The starting design is a 66-residue minibinder that rests its second and third helices against an Hpt domain-containing protein from Eubacterium.

Target sequence: MDILEGLGSIGIDLETVLQRFSNNAALLERFVLKFPKDETYDALKQAVADKDYERIEREAHTLKGTAANLGFDLLSERAAEMVEKVRRNDCADLEPVFEALSEEYGKIIAVIEGKG

Starting binder sequence: SAREEIFRLRERMLREARSPAQARRALAMFDSILEEIEAEAGSPNAEEDLEILARVLRDPVESFLN

Co-folded model of the target and the binder:
Amino acid sequence: MDILEGLGSIGIDLETVLQRFSNNAALLERFVLKFPKDETYDALKQAVADKDYERIEREAHTLKGTAANLGFDLLSERAAEMVEKVRRNDCADLEPVFEALSEEYGKIIAVIEGKG
Amino acid sequence: SAREEIFRLRERMLREARSPAQARRALAMFDSILEEIEAEAGSPNAEEDLEILARVLRDPVESFLN
């Protein structure tokens, strides 16, 4: 399976993330394969449904870092936007940002899991 | 060594985090990868993998503690 090629096809900058991993594609792929098993997205989704703003901030902050580390830059930007909105007490627009975040998350998961 | 740096970064994150449970979740992928690398101890690539892991761990620790 060529997961990294698939991630490139949805816009992820493989060259930059591979440089961060010293061009060790095998190690990067091991991280990528574990990403769908990470509980943070599901926890964030639940926090949004519950309007638990403290948890939204914590989970989005974690997702921002994890996504950035793997080169999922758009996902990281959406997560950072949620963190900033909660910190500014500007929570009225969180749901549209989460919808955009979920769309990007879904694209990434579809590539990793080979959704057909 | 890379193992010592990984240990220090993980310990710092767990010690300084406002929520230790959240810190453990942030480390979950790294811990899973570390466990796999250690199960392959003796491989020619294991030390290089640990050095990369240590470097990759630095940024999440800094970001999480901010």

The binder's Met29, Phe30, Ile33, Ile52, Leu53 and Val56 cover a hydrophobic patch around the target's Phe21, Leu27 and Phe31. Beside it, binder Glu36 and Glu40 form salt bridges with target Arg30, and Glu36 also reaches target Lys34. Every structure and every effect on binding described here is predicted by computation, not measured. Each mutant is made from the working design, the best one so far, and compared with it.

Q: Binder Ser32, in helix 2, lies against target Lys34 and hydrogen bonds to it. What does S32D do?

A: Predicted affinity holds steady, and Ser32 stays. The aspartate touches the lysine but makes neither a hydrogen bond nor a salt bridge with it. Placing opposite charges side by side does not ensure that they pair.

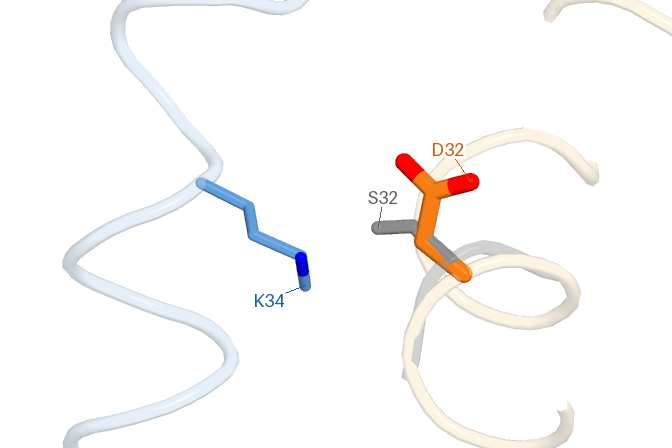
S32D beside target Lys34, with the old side chain gray, the new one orange and the target blue. Here and below, any dashes link polar atoms that lie close in one sampled model; the description keeps to bonds found in a majority of the models.

Q: E40D shortens the helix 2 glutamate that pairs with target Arg30. How does this mutant fare?

A: It comes out level in the prediction and is not kept. Binder Asp40 has no lasting contact with the target, so this salt bridge seems dispensable, perhaps because binder Glu36 engages the same arginine.

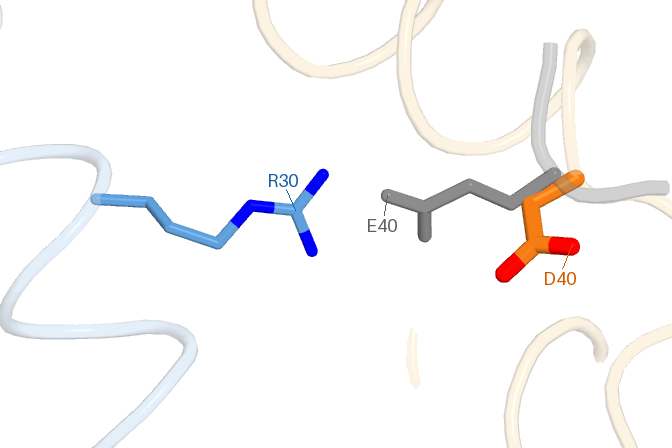
E40D beside target Arg30.

Q: In helix 2, binder Phe30 touches target Phe31, and binder Glu36 bridges target Arg30 and Lys34. What comes of F30M+E36D?

A: The mutant underperforms in silico and is dropped. Asp36 keeps both salt bridges, while Met30 finds no stable partner. The lost aromatic contact is a plausible cause, though neither mutation is tested alone.

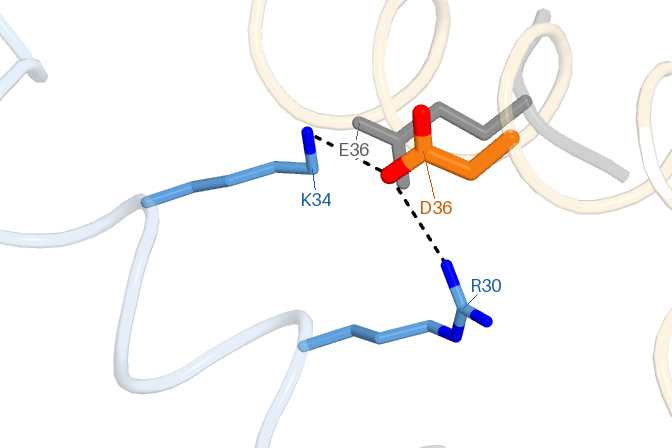
E36D with target Arg30 and Lys34.

Q: Also in helix 2, binder Ala26 grazes target Thr62, and binder Met29 lies across target Phe31, Lys34 and Phe35. What happens with A26G+M29L?

A: Predicted affinity rises, and both mutations enter the working design. Gly26 brushes target Thr62 and Thr66, while Leu29 keeps target Phe31 and Lys34 but leaves Phe35. Binder Arg25 gains a salt bridge to target Glu39 and settles against target Thr40 and Glu59. Removing the alanine's methyl group may let the helix sit closer, but this mutant alone cannot divide the credit.

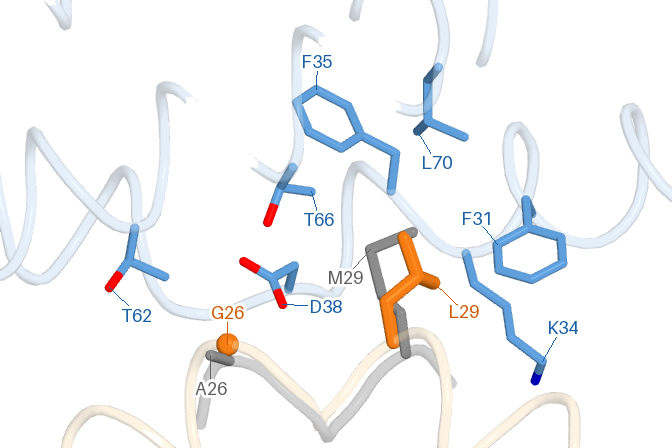
A26G+M29L among target Phe31, Lys34, Phe35, Thr62 and Thr66.

Q: Binder Leu29 now contacts target Phe31 and Lys34. What if L29M restores the methionine while Gly26 remains?

A: The two designs are about even in silico, so Leu29 stays. Met29 reaches target Lys34, Phe35, Asp38, Thr66 and Leu70, a wider spread that brings no advantage. Either hydrophobic side chain appears to serve, which points to Gly26 as the likelier source of the previous gain.

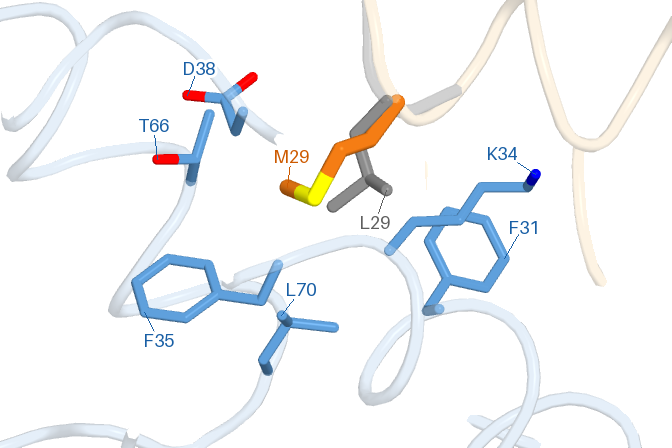
L29M among target Phe31, Lys34, Phe35, Asp38, Thr66 and Leu70.

Q: Binder Ile37, in helix 2, only skims target Leu27 and Arg30. What is the effect of I37V?

A: Predicted affinity hardly moves, and the isoleucine is retained. Valine skims the same residues, suggesting that the missing carbon contributes little at this fringe of the interface.

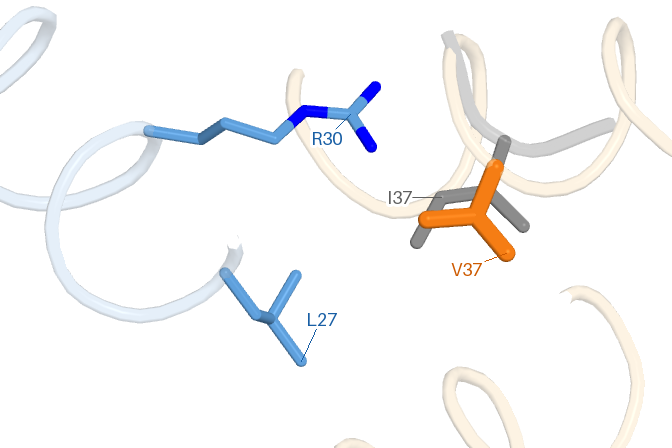
I37V near target Leu27 and Arg30.

Q: In the working design, binder Phe30 makes only glancing contact with target Phe31. F30Y adds a hydroxyl to its ring. What follows?

A: The mutant comes out ahead in the prediction and becomes the working design. Tyr30 rests against target Phe31 and hydrogen bonds to target Asn69. In helix 3, binder Glu48 gains a hydrogen bond to target Asn24, and binder Asp49 and Val56 meet target Leu27 and Phe31, respectively. Tyrosine probably suits this spot because it offers a ring to the hydrophobic patch and a polar tip to the neighboring amide.

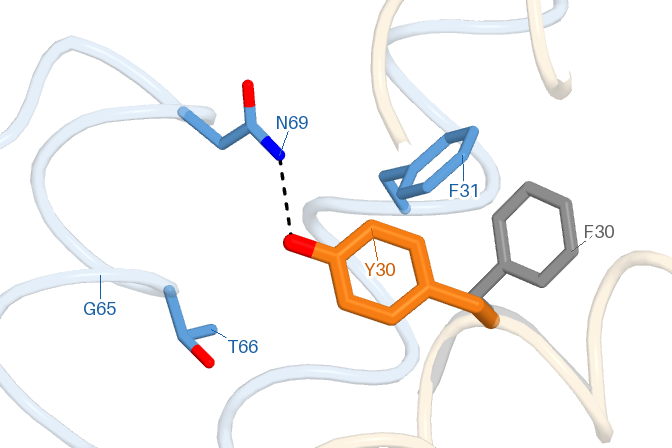
F30Y with target Phe31, Gly65, Thr66 and Asn69.

Q: Binder Ser63, near the end of helix 3, hydrogen bonds to target His61 through its own backbone. How does S63N compare?

A: It outperforms the working design in silico and is carried forward. Asn63 preserves that bond, adds hydrogen bonds to the target's His61 backbone and Lys64, and lies against target Gly65. Binder Tyr30 also settles onto target Asn69. The longer amide side chain likely reaches partners that serine cannot.

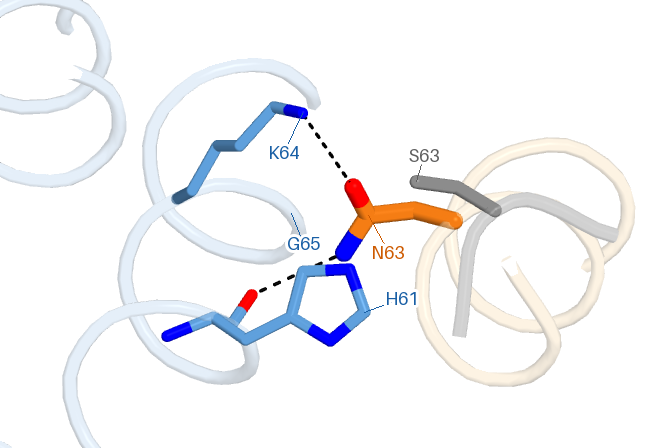
S63N with target His61, Lys64 and Gly65.

Q: Binder Val56, in helix 3, sits against target Phe21 and Phe31, with its backbone hydrogen bonded to target Asn69. What does V56Q bring?

A: Predicted affinity falls sharply, and valine stays. Gln56 keeps the Phe21 and Asn69 contacts and adds a hydrogen bond to the backbone of target Arg20. However, it leaves Phe31, and binder Tyr30 no longer lies against Asn69. The new bond apparently cannot repay the cost of putting a polar group in a hydrophobic site.

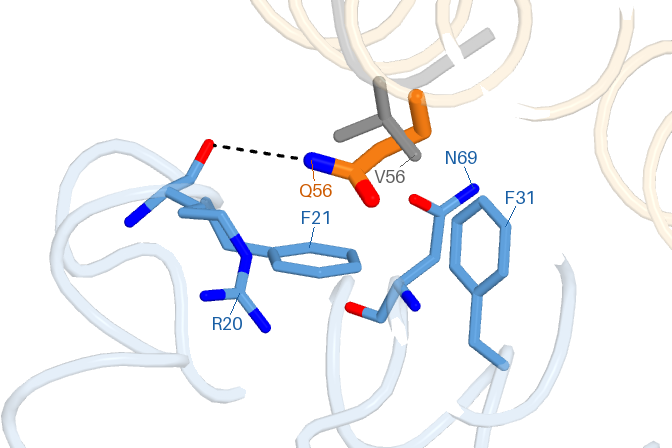
V56Q with target Arg20, Phe21, Phe31 and Asn69.

Q: Binder Asn63 bonds to target His61 and Lys64, while its neighbor Phe64 lightly touches target His61 and Thr62. Where does N63S+F64A land?

A: It comes out behind in the prediction and is set aside. Ser63 makes no persistent contact, and Ala64 only grazes target His61. The result fits the earlier preference for asparagine, although removing the ring may contribute too.

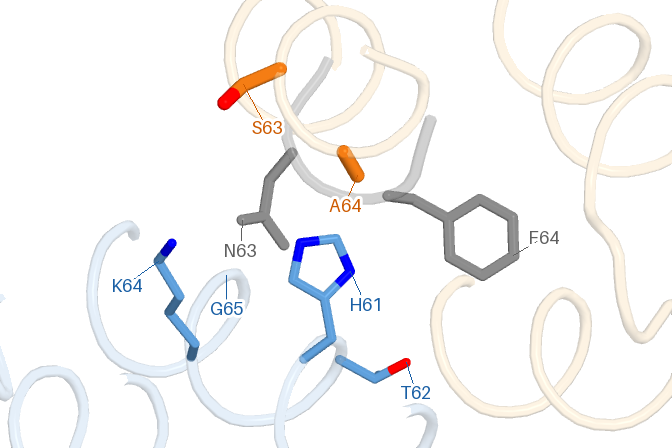
N63S+F64A with target His61, Thr62, Lys64 and Gly65.

Q: Binder Gln22, in helix 2, leans on target Arg58 and hydrogen bonds to target Glu59 and Thr62. Binder Val56 still meets target Phe21 and Phe31. What about Q22T+V56Q?

A: This mutant underperforms by a wide margin in silico, and neither mutation is kept. Thr22 holds on to Arg58 and Glu59 but not Thr62, and Gln56 again trades Phe31 for the backbone of target Arg20. Since V56Q alone produces a large drop, it could account for this one, leaving the effect of Q22T unclear.

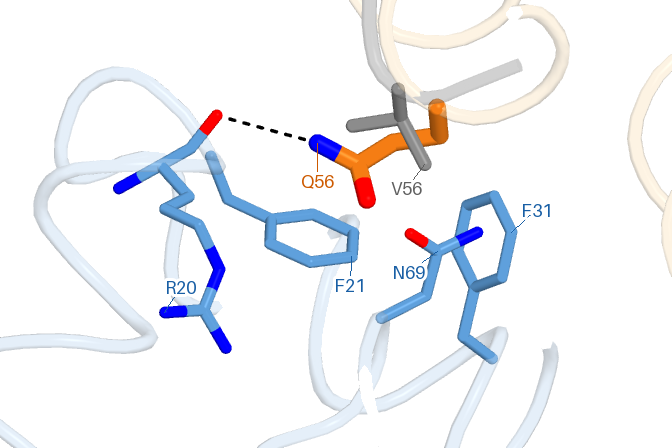
V56Q in the double mutant, with target Arg20, Phe21, Phe31 and Asn69.

Q: V56H+N66T replaces that same valine on the target's phenylalanines, along with the binder's terminal Asn66, which brushes target His61 and Arg87. What is the result?

A: Predicted affinity falls steeply, so the working design is unchanged. His56 touches both phenylalanines and hydrogen bonds to target Asn69, while binder Thr66 remains peripheral. Binder Arg55 loses its hydrogen bond to the backbone of target Arg20, and binder Asn63 loses its bond to target Lys64. Histidine may be too bulky and polar for the valine's place, though N66T cannot be ruled out.

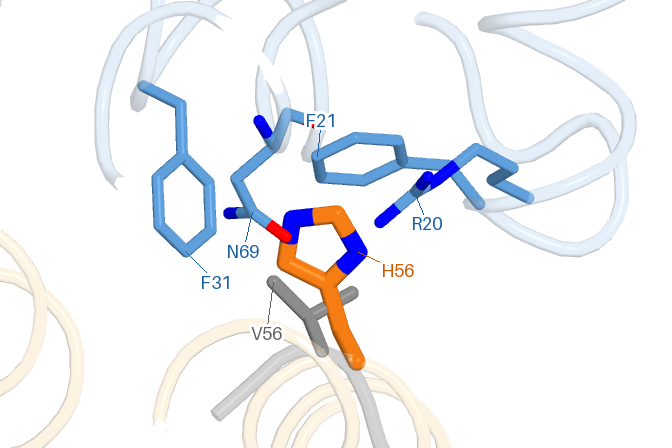
V56H with target Arg20, Phe21, Phe31 and Asn69.

Q: Binder Asp49, in helix 3, hydrogen bonds to target Asn24, touches target Leu27 and pairs with target Arg30. What does lengthening it through D49E do?

A: The prediction is roughly a tie, and aspartate stays. Glu49 gives up Asn24 but retains Leu27 and the salt bridge, so either acid seems acceptable.

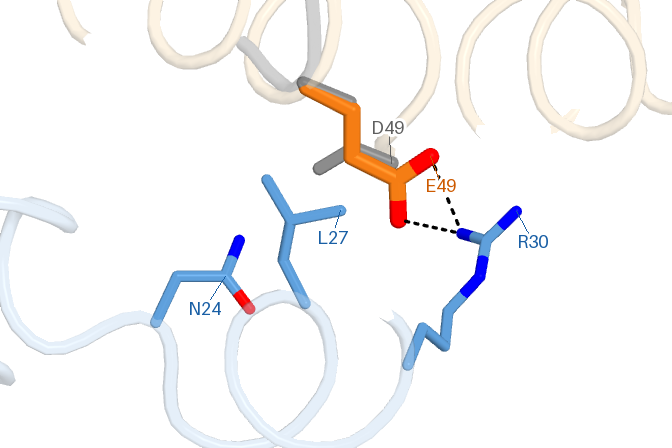
D49E with target Asn24, Leu27 and Arg30.

Q: Binder Phe64 has only faint contact with target His61 and Thr62. How does F64Q turn out?

A: The mutant comes out behind in the prediction and is discarded. Gln64 gains a hydrogen bond to Thr62, while binder Gln22 loses its bond to target Glu59 and binder Arg25 parts from target Glu39 and Thr40. These contacts do not clearly explain the drop, but the ring may matter more than its light touch suggests.

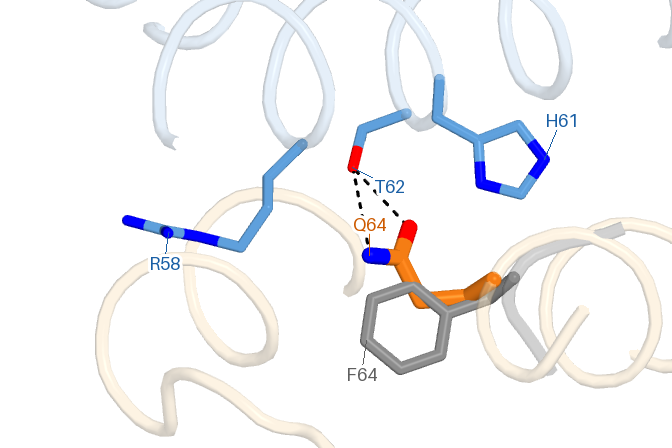
F64Q with target Arg58, His61 and Thr62.

Q: Binder Pro60, in helix 3, rests on target Asn69. What happens with P60F?

A: Predicted affinity rises, and Phe60 joins the working design. Its ring lies over target Thr62, Gly65 and Thr66, while binder Val56 now presses against Asn69. Glycine leaves an open spot on a helix surface, which the ring plausibly fills. Binder Gln22 and Arg25 lose the same contacts as with F64Q, so those appear not to be essential.

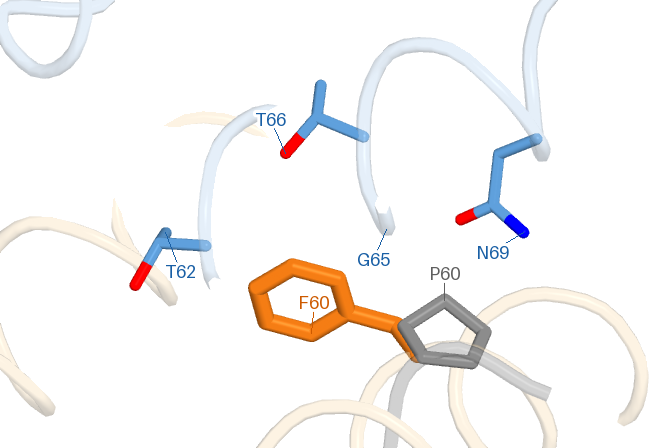
P60F with target Thr62, Gly65, Thr66 and Asn69.

Q: Binder Glu40 still forms its salt bridge with target Arg30. What is the effect of E40W?

A: The mutant comes out far behind in the prediction and is not adopted. Trp40 lies against target Asn24, Leu27 and Arg30, and the binder shifts on the target, with its Gln22 moving from target Arg58 and Thr62 to His61. Because E40D loses the salt bridge without penalty, the likelier problem is that tryptophan's bulk displaces the binder.

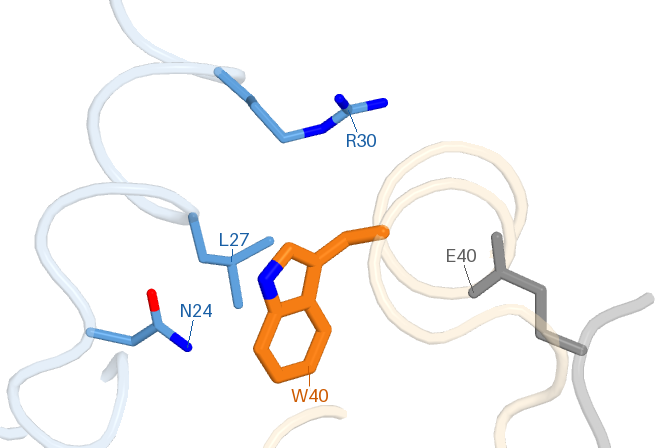
E40W with target Asn24, Leu27 and Arg30, the old binder overlaid on the new pose.

The best design overall carries A26G+M29L+F30Y+P60F+S63N. It far outperforms the starting design in silico, and its interface is modelled with confidence.

Final binder sequence: SAREEIFRLRERMLREARSPAQARRGLALYDSILEEIEAEAGSPNAEEDLEILARVLRDFVENFLN

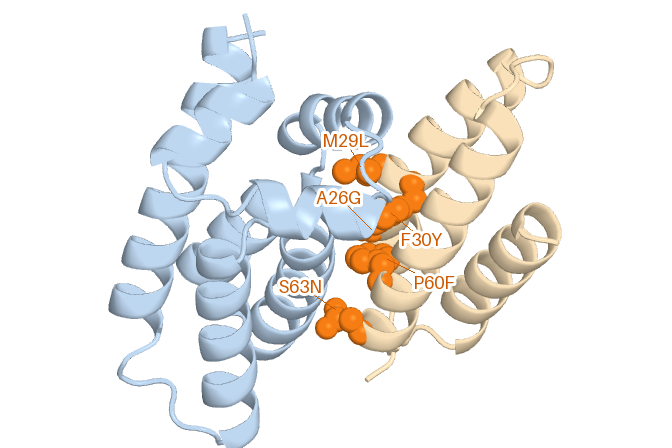
The final complex, with the target pale blue, the binder pale orange and side chains that differ from the start as orange spheres.

The predictions favor a binder that covers target Phe21, Leu27 and Phe31 with hydrophobic side chains, here Leu29, Ile33, Ile52, Leu53 and Val56. Binder position 56 seems to need a compact, nonpolar residue, whereas 29 also accepts methionine. Around this core, they favor tyrosine at binder position 30 to link target Phe31 and Asn69, phenylalanine at 60 over target Gly65, asparagine at 63 for target His61 and Lys64, and probably glycine at 26. Acids at binder positions 36, 40 and 49 complement the region around target Arg30 and Lys34, with some freedom of length at 40 and 49.

The predictions disfavor larger polar residues at binder position 56, tryptophan at 40 and removal of the ring at 64. On this target, an added hydrogen bond appears to help when the hydrophobic core and the binder's placement stay intact.